User: The target is the FHA domain-containing protein FhaB from Blastopirellula.

Target sequence: MIATNKQFTLTAAASRKAHVLRLEVIGGELDSQEMSLALPARIGRGDSASLQLKHPLVAEEHCDILVRGDEILVRDLGSENGTFVNRDRIDLAQWAPGQLLTIGDVTFRAIVD

Starting minibinder: MSLQEILQSLSKEELKELLEKLVKAMRENGMPDEYVEQMGKIMLYKIERGEKKNFAKNFEVQLNKVKRRQ

Computed backbone of the complex, before any changes:
Amino acid sequence: MIATNKQFTLTAAASRKAHVLRLEVIGGELDSQEMSLALPARIGRGDSASLQLKHPLVAEEHCDILVRGDEILVRDLGSENGTFVNRDRIDLAQWAPGQLLTIGDVTFRAIVD
Amino acid sequence: MSLQEILQSLSKEELKELLEKLVKAMRENGMPDEYVEQMGKIMLYKIERGEKKNFAKNFEVQLNKVKRRQ
Repeated sequence: MIATNKQFTLTAAASRKAHVLRLEVIGGELDSQEMSLALPARIGRGDSASLQLKHPLVAEEHCDILVRGDEILVRDLGSENGTFVNRDRIDLAQWAPGQLLTIGDVTFRAIVD
Repeated sequence: MSLQEILQSLSKEELKELLEKLVKAMRENGMPDEYVEQMGKIMLYKIERGEKKNFAKNFEVQLNKVKRRQ
């Protein structure tokens, strides 16, 4: 399995721009590869995930990325290895511009429009 | 004895020492500084909380990446 970088390229919906998040993937095989993720999104190892990360450190259903107003929220779904915003393990937290989101061995930075 | 079993048998202080060596190796193999710092902080968090199994899994993943870049 390629670690994670090719699983992050998503076709953005041609709809509401507040519902598409641009991401930079940090530390993958294709360093600094940018991608778009339509929100709300579920990240996990399972086939039902919007963004599938096939890695042992990633839970079947790991976390959700949600939009509330102008904010991006991340909600951990009970993962064993944790969802981290910067260095903090979170259950539910805002993911602000410039902050890092880490799931397994993949780190993302949110890019503001 | 597997790497996972060895790591889980070590003290927090020993794990921190290994983590520092791993972080140095990650930087020397060209991983981005921001990624290295982030993964180091996360692995340190797991050591501090006694989550040795999860630390060991993360440690081995990163070690394997360093080996592939060699």

All structures and binding effects here are model predictions, and experiments might show otherwise.

The first mutant makes Y35V and N58G in the binder. Y35 lies against target I26 and G27 and hydrogen-bonds to the D105 backbone, while N58 touches target L57. What happens?

Advisor: The pair is predicted to weaken binding, so the starting sequence remains the working design. The mutant cannot be placed reliably on the target. Valine lacks tyrosine's ring and hydroxyl, and glycine can loosen a helix, so either could be responsible.

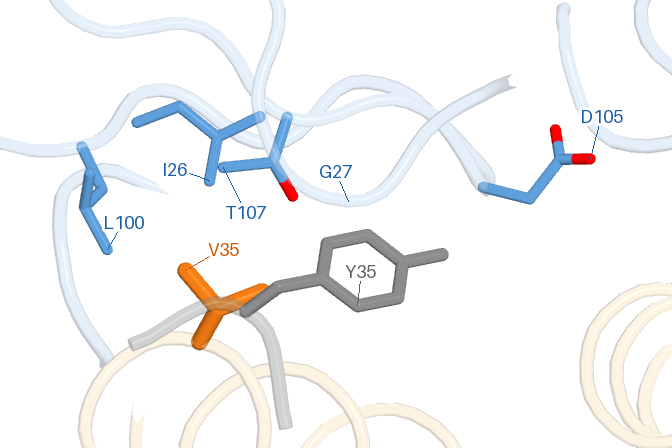
Y35V near target I26, G27 and D105, with the old side chain gray, the new one orange and target residues blue. Dashes in these pictures mark polar contacts in a single prediction; the description keeps to bonds found in a majority of the models.

User: What about K41N with I42V? Binder K41 rests against target R87, and I42 against target F84 and T102.

Advisor: Predicted affinity increases greatly, and this becomes the working design. Both new residues keep the same partners, and binder M39 now meets target D105. Removing a positive charge beside R87 may relieve repulsion, and valine may fit more easily, but their contributions cannot be separated.

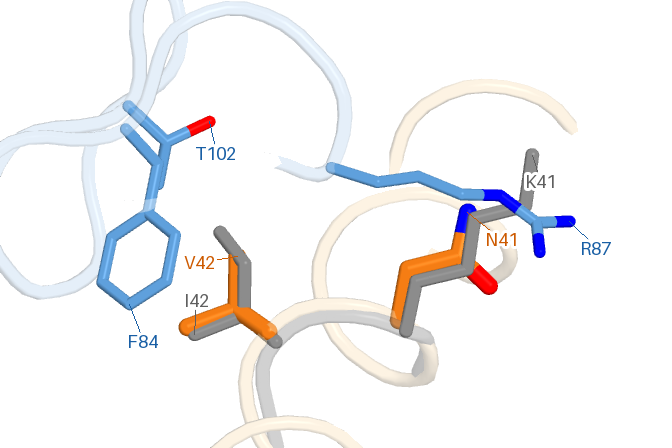
I42V and K41N with target F84, R87 and T102.

User: Binder M39 now touches target D105. What does M39Q do?

Advisor: Predicted affinity is essentially unchanged, so methionine stays. Q39 hydrogen-bonds to the target's G104 backbone, while binder K46 loses its bond to the target's N81 backbone. The gain and loss may cancel.

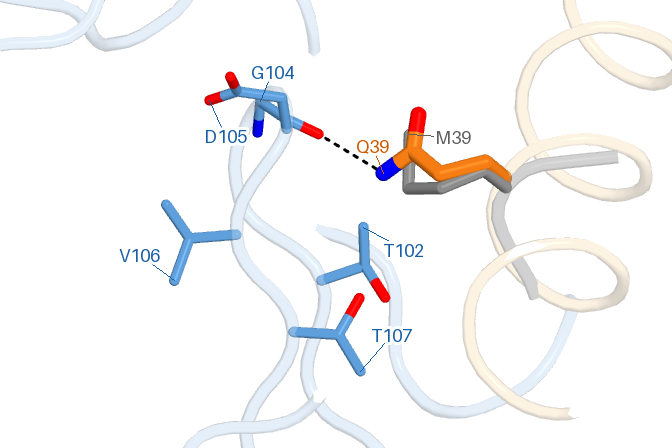
M39Q near target G104 and D105.

User: Next come Q38H, N41S and K46M. Binder Q38 touches target L100 and hydrogen-bonds to T102 and the N86 backbone. N41 meets target R87, and K46 contacts target F84 and the N81 backbone.

Advisor: Together they are predicted to weaken binding and are dropped. H38 and M46 keep the contacts with L100 and F84 but lose their hydrogen bonds. New bonds from S41 to R87 and from binder N58 to target N81 apparently fail to compensate. Glutamine's amide may be hard to replace at 38, though that substitution is not isolated.

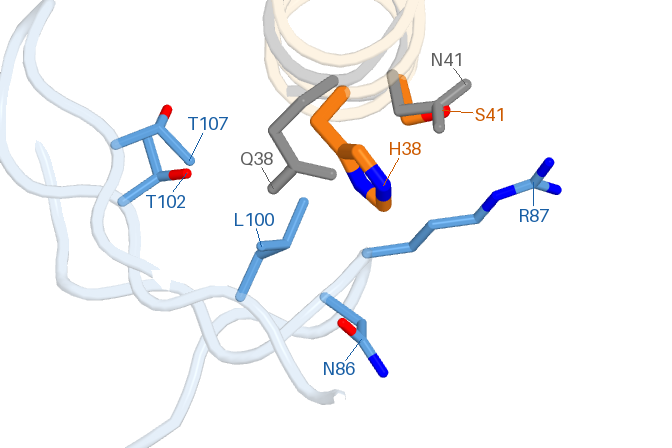
Q38H and N41S near target N86, R87, L100 and T102.

User: And N41E with K57R? Binder N41 sits against target R87, and K57 forms a salt bridge with target E80.

Advisor: Predicted affinity decreases, and neither is kept. R57 preserves the bridge, and E41 touches R87 without forming one. Binder P32 gains contact with target G27, while Y35 leaves target G28. These small shifts do not clearly explain the decline.

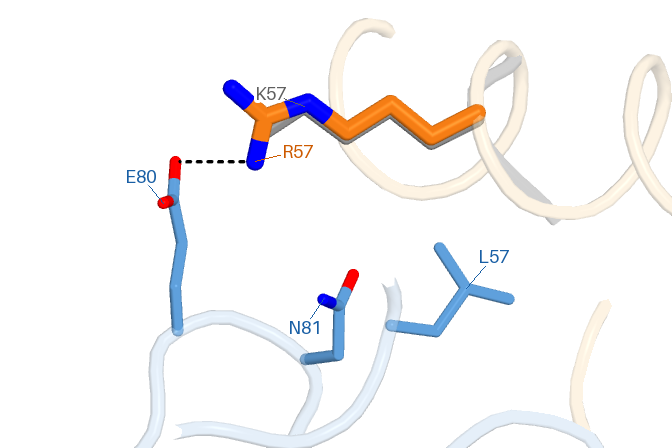
K57R near target L57, E80 and N81.

User: Binder Q62 only grazes target D105. How does Q62F fare?

Advisor: It is predicted to strengthen binding and joins the working design. F62 settles against D105, and binder Y35, N58 and V61 gain contacts with target T107, N81 and H55, respectively. M39 and V61 leave D105, and K46 leaves target F84. The ring probably covers surface that glutamine left open, with its neighbors adjusting around it.

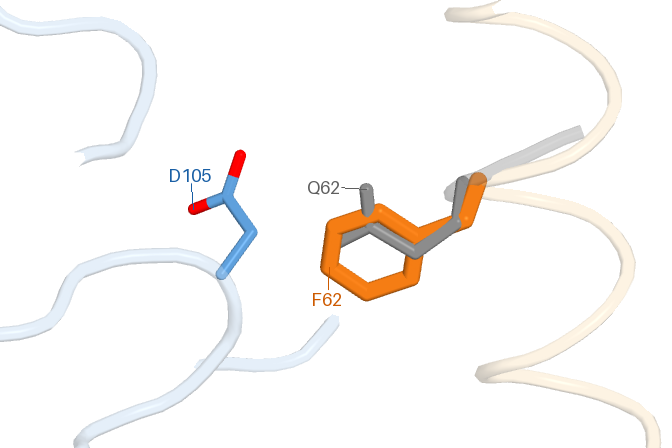
Q62F beside target D105.

User: With F62 present, binder M39 lies against target T102. What does M39Q do here?

Advisor: Again, predicted binding holds about level, and M39 stays. Q39 hydrogen-bonds to target T107 and the G104 backbone. These bonds may only repay the cost of taking the amide out of water.

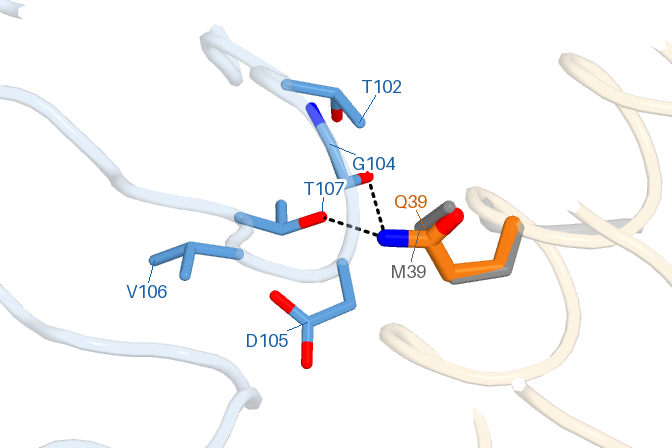
M39Q near target T102, G104 and T107.

User: Binder N58 touches target L57 and hydrogen-bonds to target N81. What about N58L?

Advisor: There is no appreciable change in predicted affinity, so N58 remains. Leucine keeps the L57 contact and gives up the hydrogen bond, suggesting that this bond is dispensable or that nonpolar contact makes up for it.

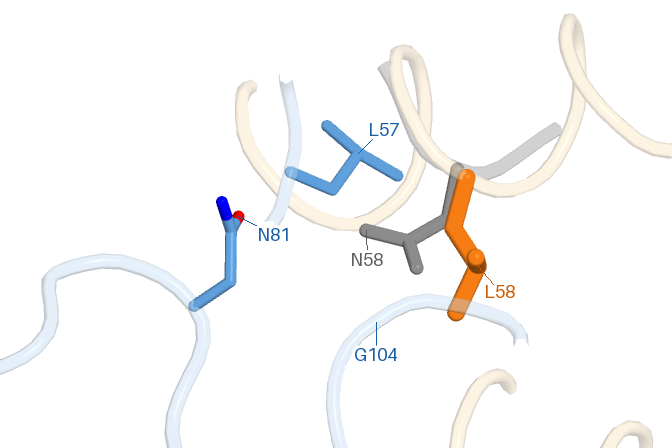
N58L near target L57 and N81.

User: Now take E34R, E51D and N58R. Binder E34 touches target I26 and L100 and forms a salt bridge with R109. E51 pairs with target R89, and N58 contacts target L57 and N81.

Advisor: Predicted affinity decreases sharply, and all three are discarded. R34 pairs with target E24 but brings a positive charge close to R109. The shorter D51 loses steady contact with the target, and R58 trades its N81 bond for one to the target's G104 backbone. Binder K46 also ends up near R89. Repulsion at these target arginines is a plausible cause, though no single substitution can be blamed.

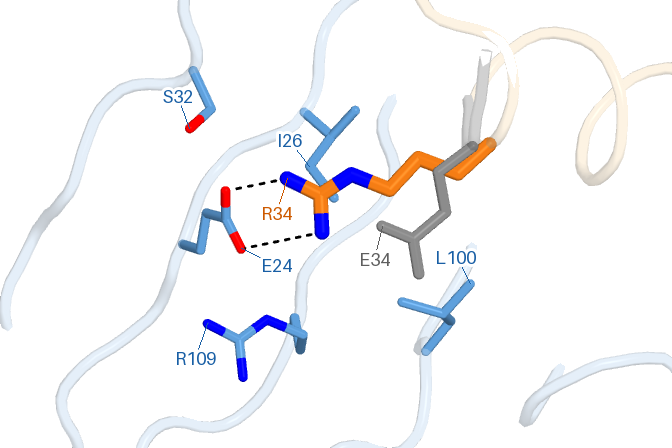
E34R near target E24, I26 and R109.

User: What of N41Q, E51R and V61I? Binder N41 meets target R87, E51 pairs with target R89, and V61 touches target H55 and L57.

Advisor: Predicted binding is much the same, and the working design stands. Q41 and I61 keep their partners, while R51 replaces the salt bridge with a like-charge pairing. That bridge may matter little, or other changes may offset its loss, such as a new hydrogen bond from binder N54 to target N81.

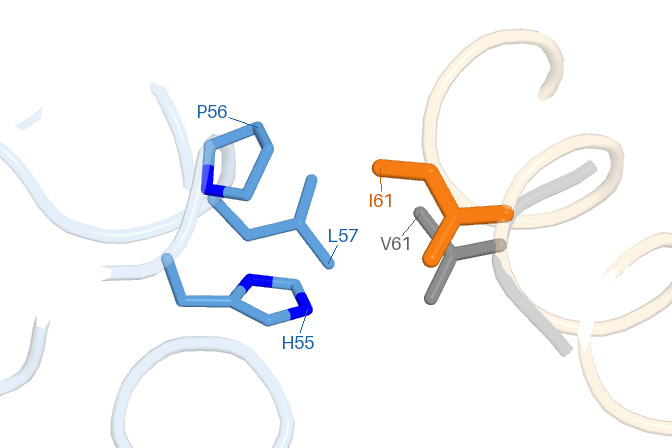
V61I near target H55, P56 and L57.

User: Binder K57 pairs with target E80. What does K57R do alone?

Advisor: It leaves predicted affinity about where it was and is not adopted. R57 keeps the bridge, touches target L57 and hydrogen-bonds to the target's P56 backbone. This hints that N41E drove the earlier decline, although the surrounding design has since changed.

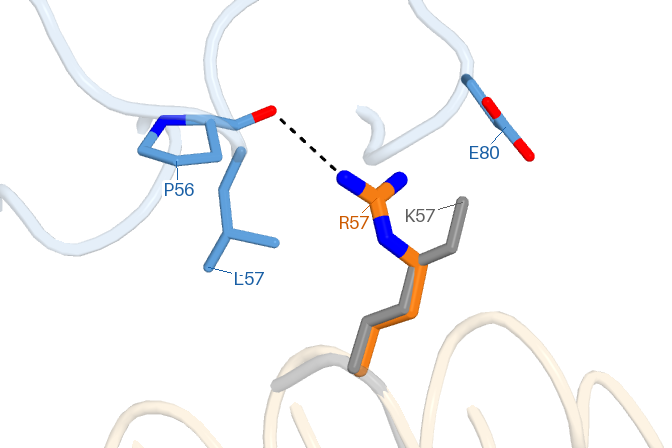
K57R with target P56, L57 and E80.

User: And E34Q? Binder E34 lies along target I26 and L100 and forms a salt bridge with R109.

Advisor: No real shift in binding is predicted, so E34 stays. Glutamine keeps the nonpolar contacts and hydrogen-bonds to R109. A neutral polar partner seems enough for this arginine.

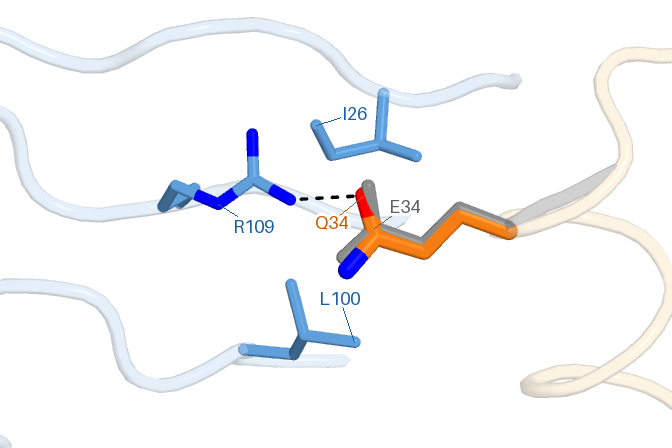
E34Q with target I26, L100 and R109.

User: The next mutant combines M31I, K46F and N54Q. Binder M31 has no lasting target contact, while K46 and N54 hydrogen-bond to the backbones of target N81 and E80, respectively.

Advisor: This combination is predicted to strengthen binding and becomes the working design. F46 lies against target N81 and F84, Q54 rests on E80 and hydrogen-bonds to N81, and I31 remains off the interface. Aromatic contact with F84 and glutamine's longer reach could both help, but the credit belongs to the set.

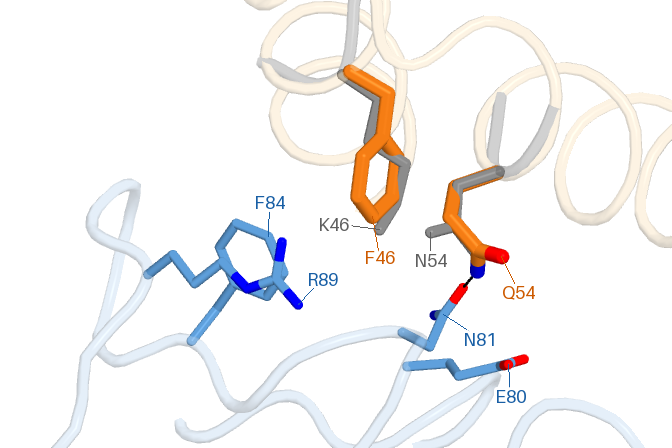
K46F and N54Q near target E80, N81 and F84.

User: What about M39K with F62Y? Binder M39 touches target T102, and F62 touches target D105.

Advisor: A large decrease in affinity is predicted, so both are left out. K39 hydrogen-bonds to target T107 and the D105 backbone, and Y62 still meets D105. However, binder Y35, Q54 and V61 lose contacts with target T107, N81 and H55, respectively. Partly burying a charge or an extra hydroxyl may cost more than the new bonds return.

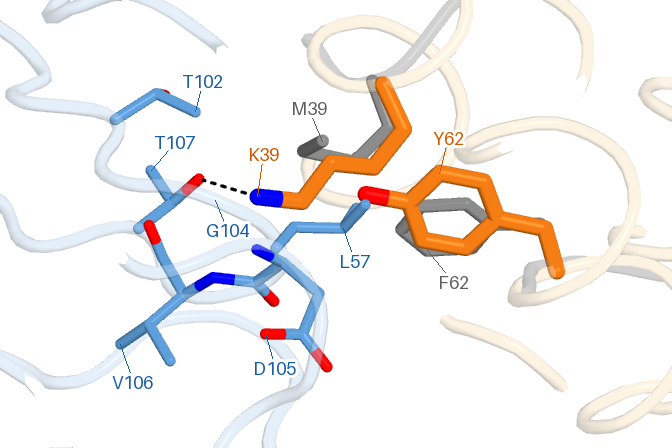
M39K and F62Y near target T102, D105 and T107.

User: Consider F46S and K57V. Binder F46 lies against target N81 and F84, and K57 pairs with target E80.

Advisor: They are predicted to weaken binding considerably and are not kept. S46 loses F84 and scarcely reaches N81, while V57 exchanges the salt bridge for contacts with target P56 and L57. Losing the ring, the bridge or both could account for it.

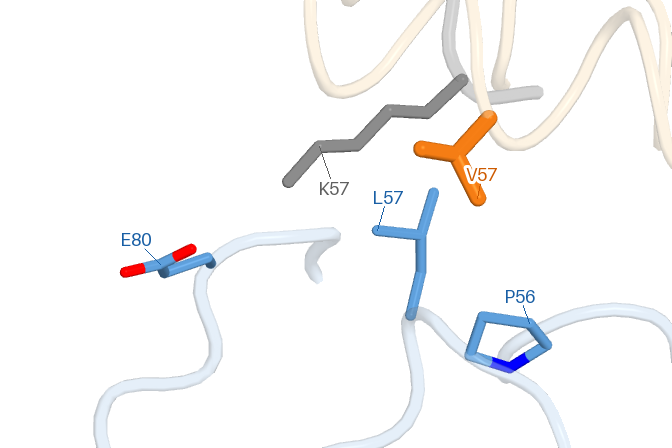
K57V near target P56, L57 and E80.

User: And E51Q with K57I? Binder E51 and K57 form salt bridges with target R89 and E80, respectively.

Advisor: Predicted affinity hardly moves, and the working design stays. Q51 hydrogen-bonds to R89, while I57 only brushes target L57. Both bridges appear expendable in this combination, which points toward F46S as the likelier problem in the previous mutant.

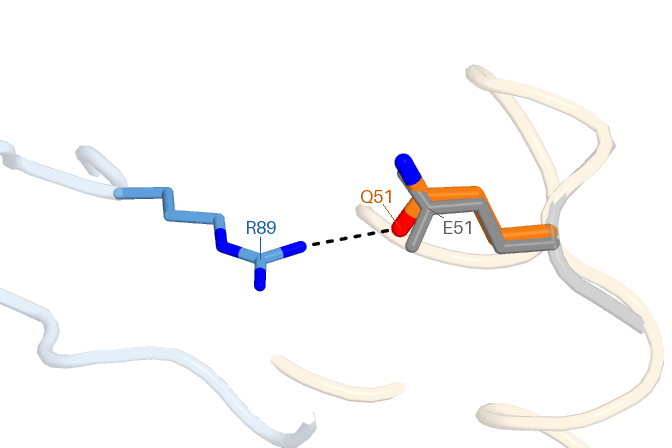
E51Q beside target R89.

User: How about M39L, Y45R and Q54M? Binder M39 touches target T102, Y45 rests against target F84 and R89, and Q54 meets target E80 and hydrogen-bonds to N81.

Advisor: Predicted affinity falls steeply, and none is retained. R45 sets a positive charge against R89, and both it and binder F46 are out of contact with F84. L39 only skims target G104, and M54 touches E80 and N81 without the hydrogen bond. Losing the aromatic cluster around F84 is a likely cause, though the other substitutions may contribute.

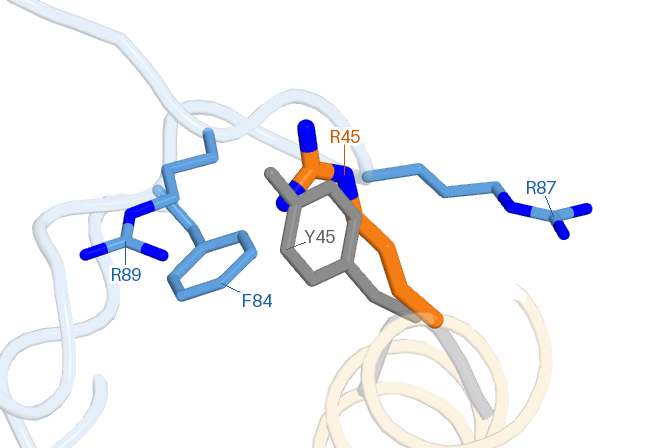
Y45R near target F84, R87 and R89.

User: Which design is best overall, and what does this target want from a binder?

Advisor: The best carries M31I, K41N, I42V, K46F, N54Q and Q62F. It is predicted to bind far more strongly than the start, with a confidently modelled interface.

Final sequence: MSLQEILQSLSKEELKELLEKLVKAMRENGIPDEYVEQMGNVMLYFIERGEKKQFAKNFEVFLNKVKRRQ

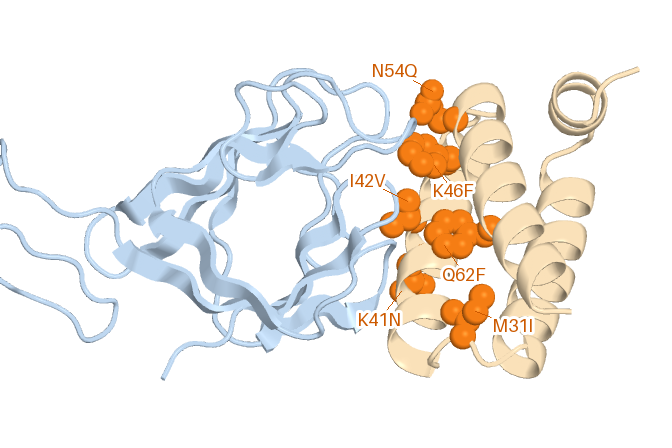
The whole final complex, with the target pale blue, the binder pale orange and side chains that differ from the start as orange spheres.

The predictions favor nonpolar cover for target F84, supplied by binder V42, Y45 and F46, and a phenylalanine at 62 against target D105, the only substitution that improves predicted binding on its own. They also favor keeping binder Y35 over target I26 and G27, and Q38 bonded to target T102 and the N86 backbone, though this evidence comes from combined substitutions. Neutral amides at binder 41 and 54 suit target R87 and N81.

The salt bridges from binder 34, 51 and 57 look replaceable, and positions 39, 58 and 61 accept some alternatives of similar size. Extra hydrogen bonds do not reliably raise predicted affinity. The predictions argue against shrinking the rings at 35 and 46, against arginine at 34 or 45 facing target R109 or R89, and against combining lysine at 39 with tyrosine at 62.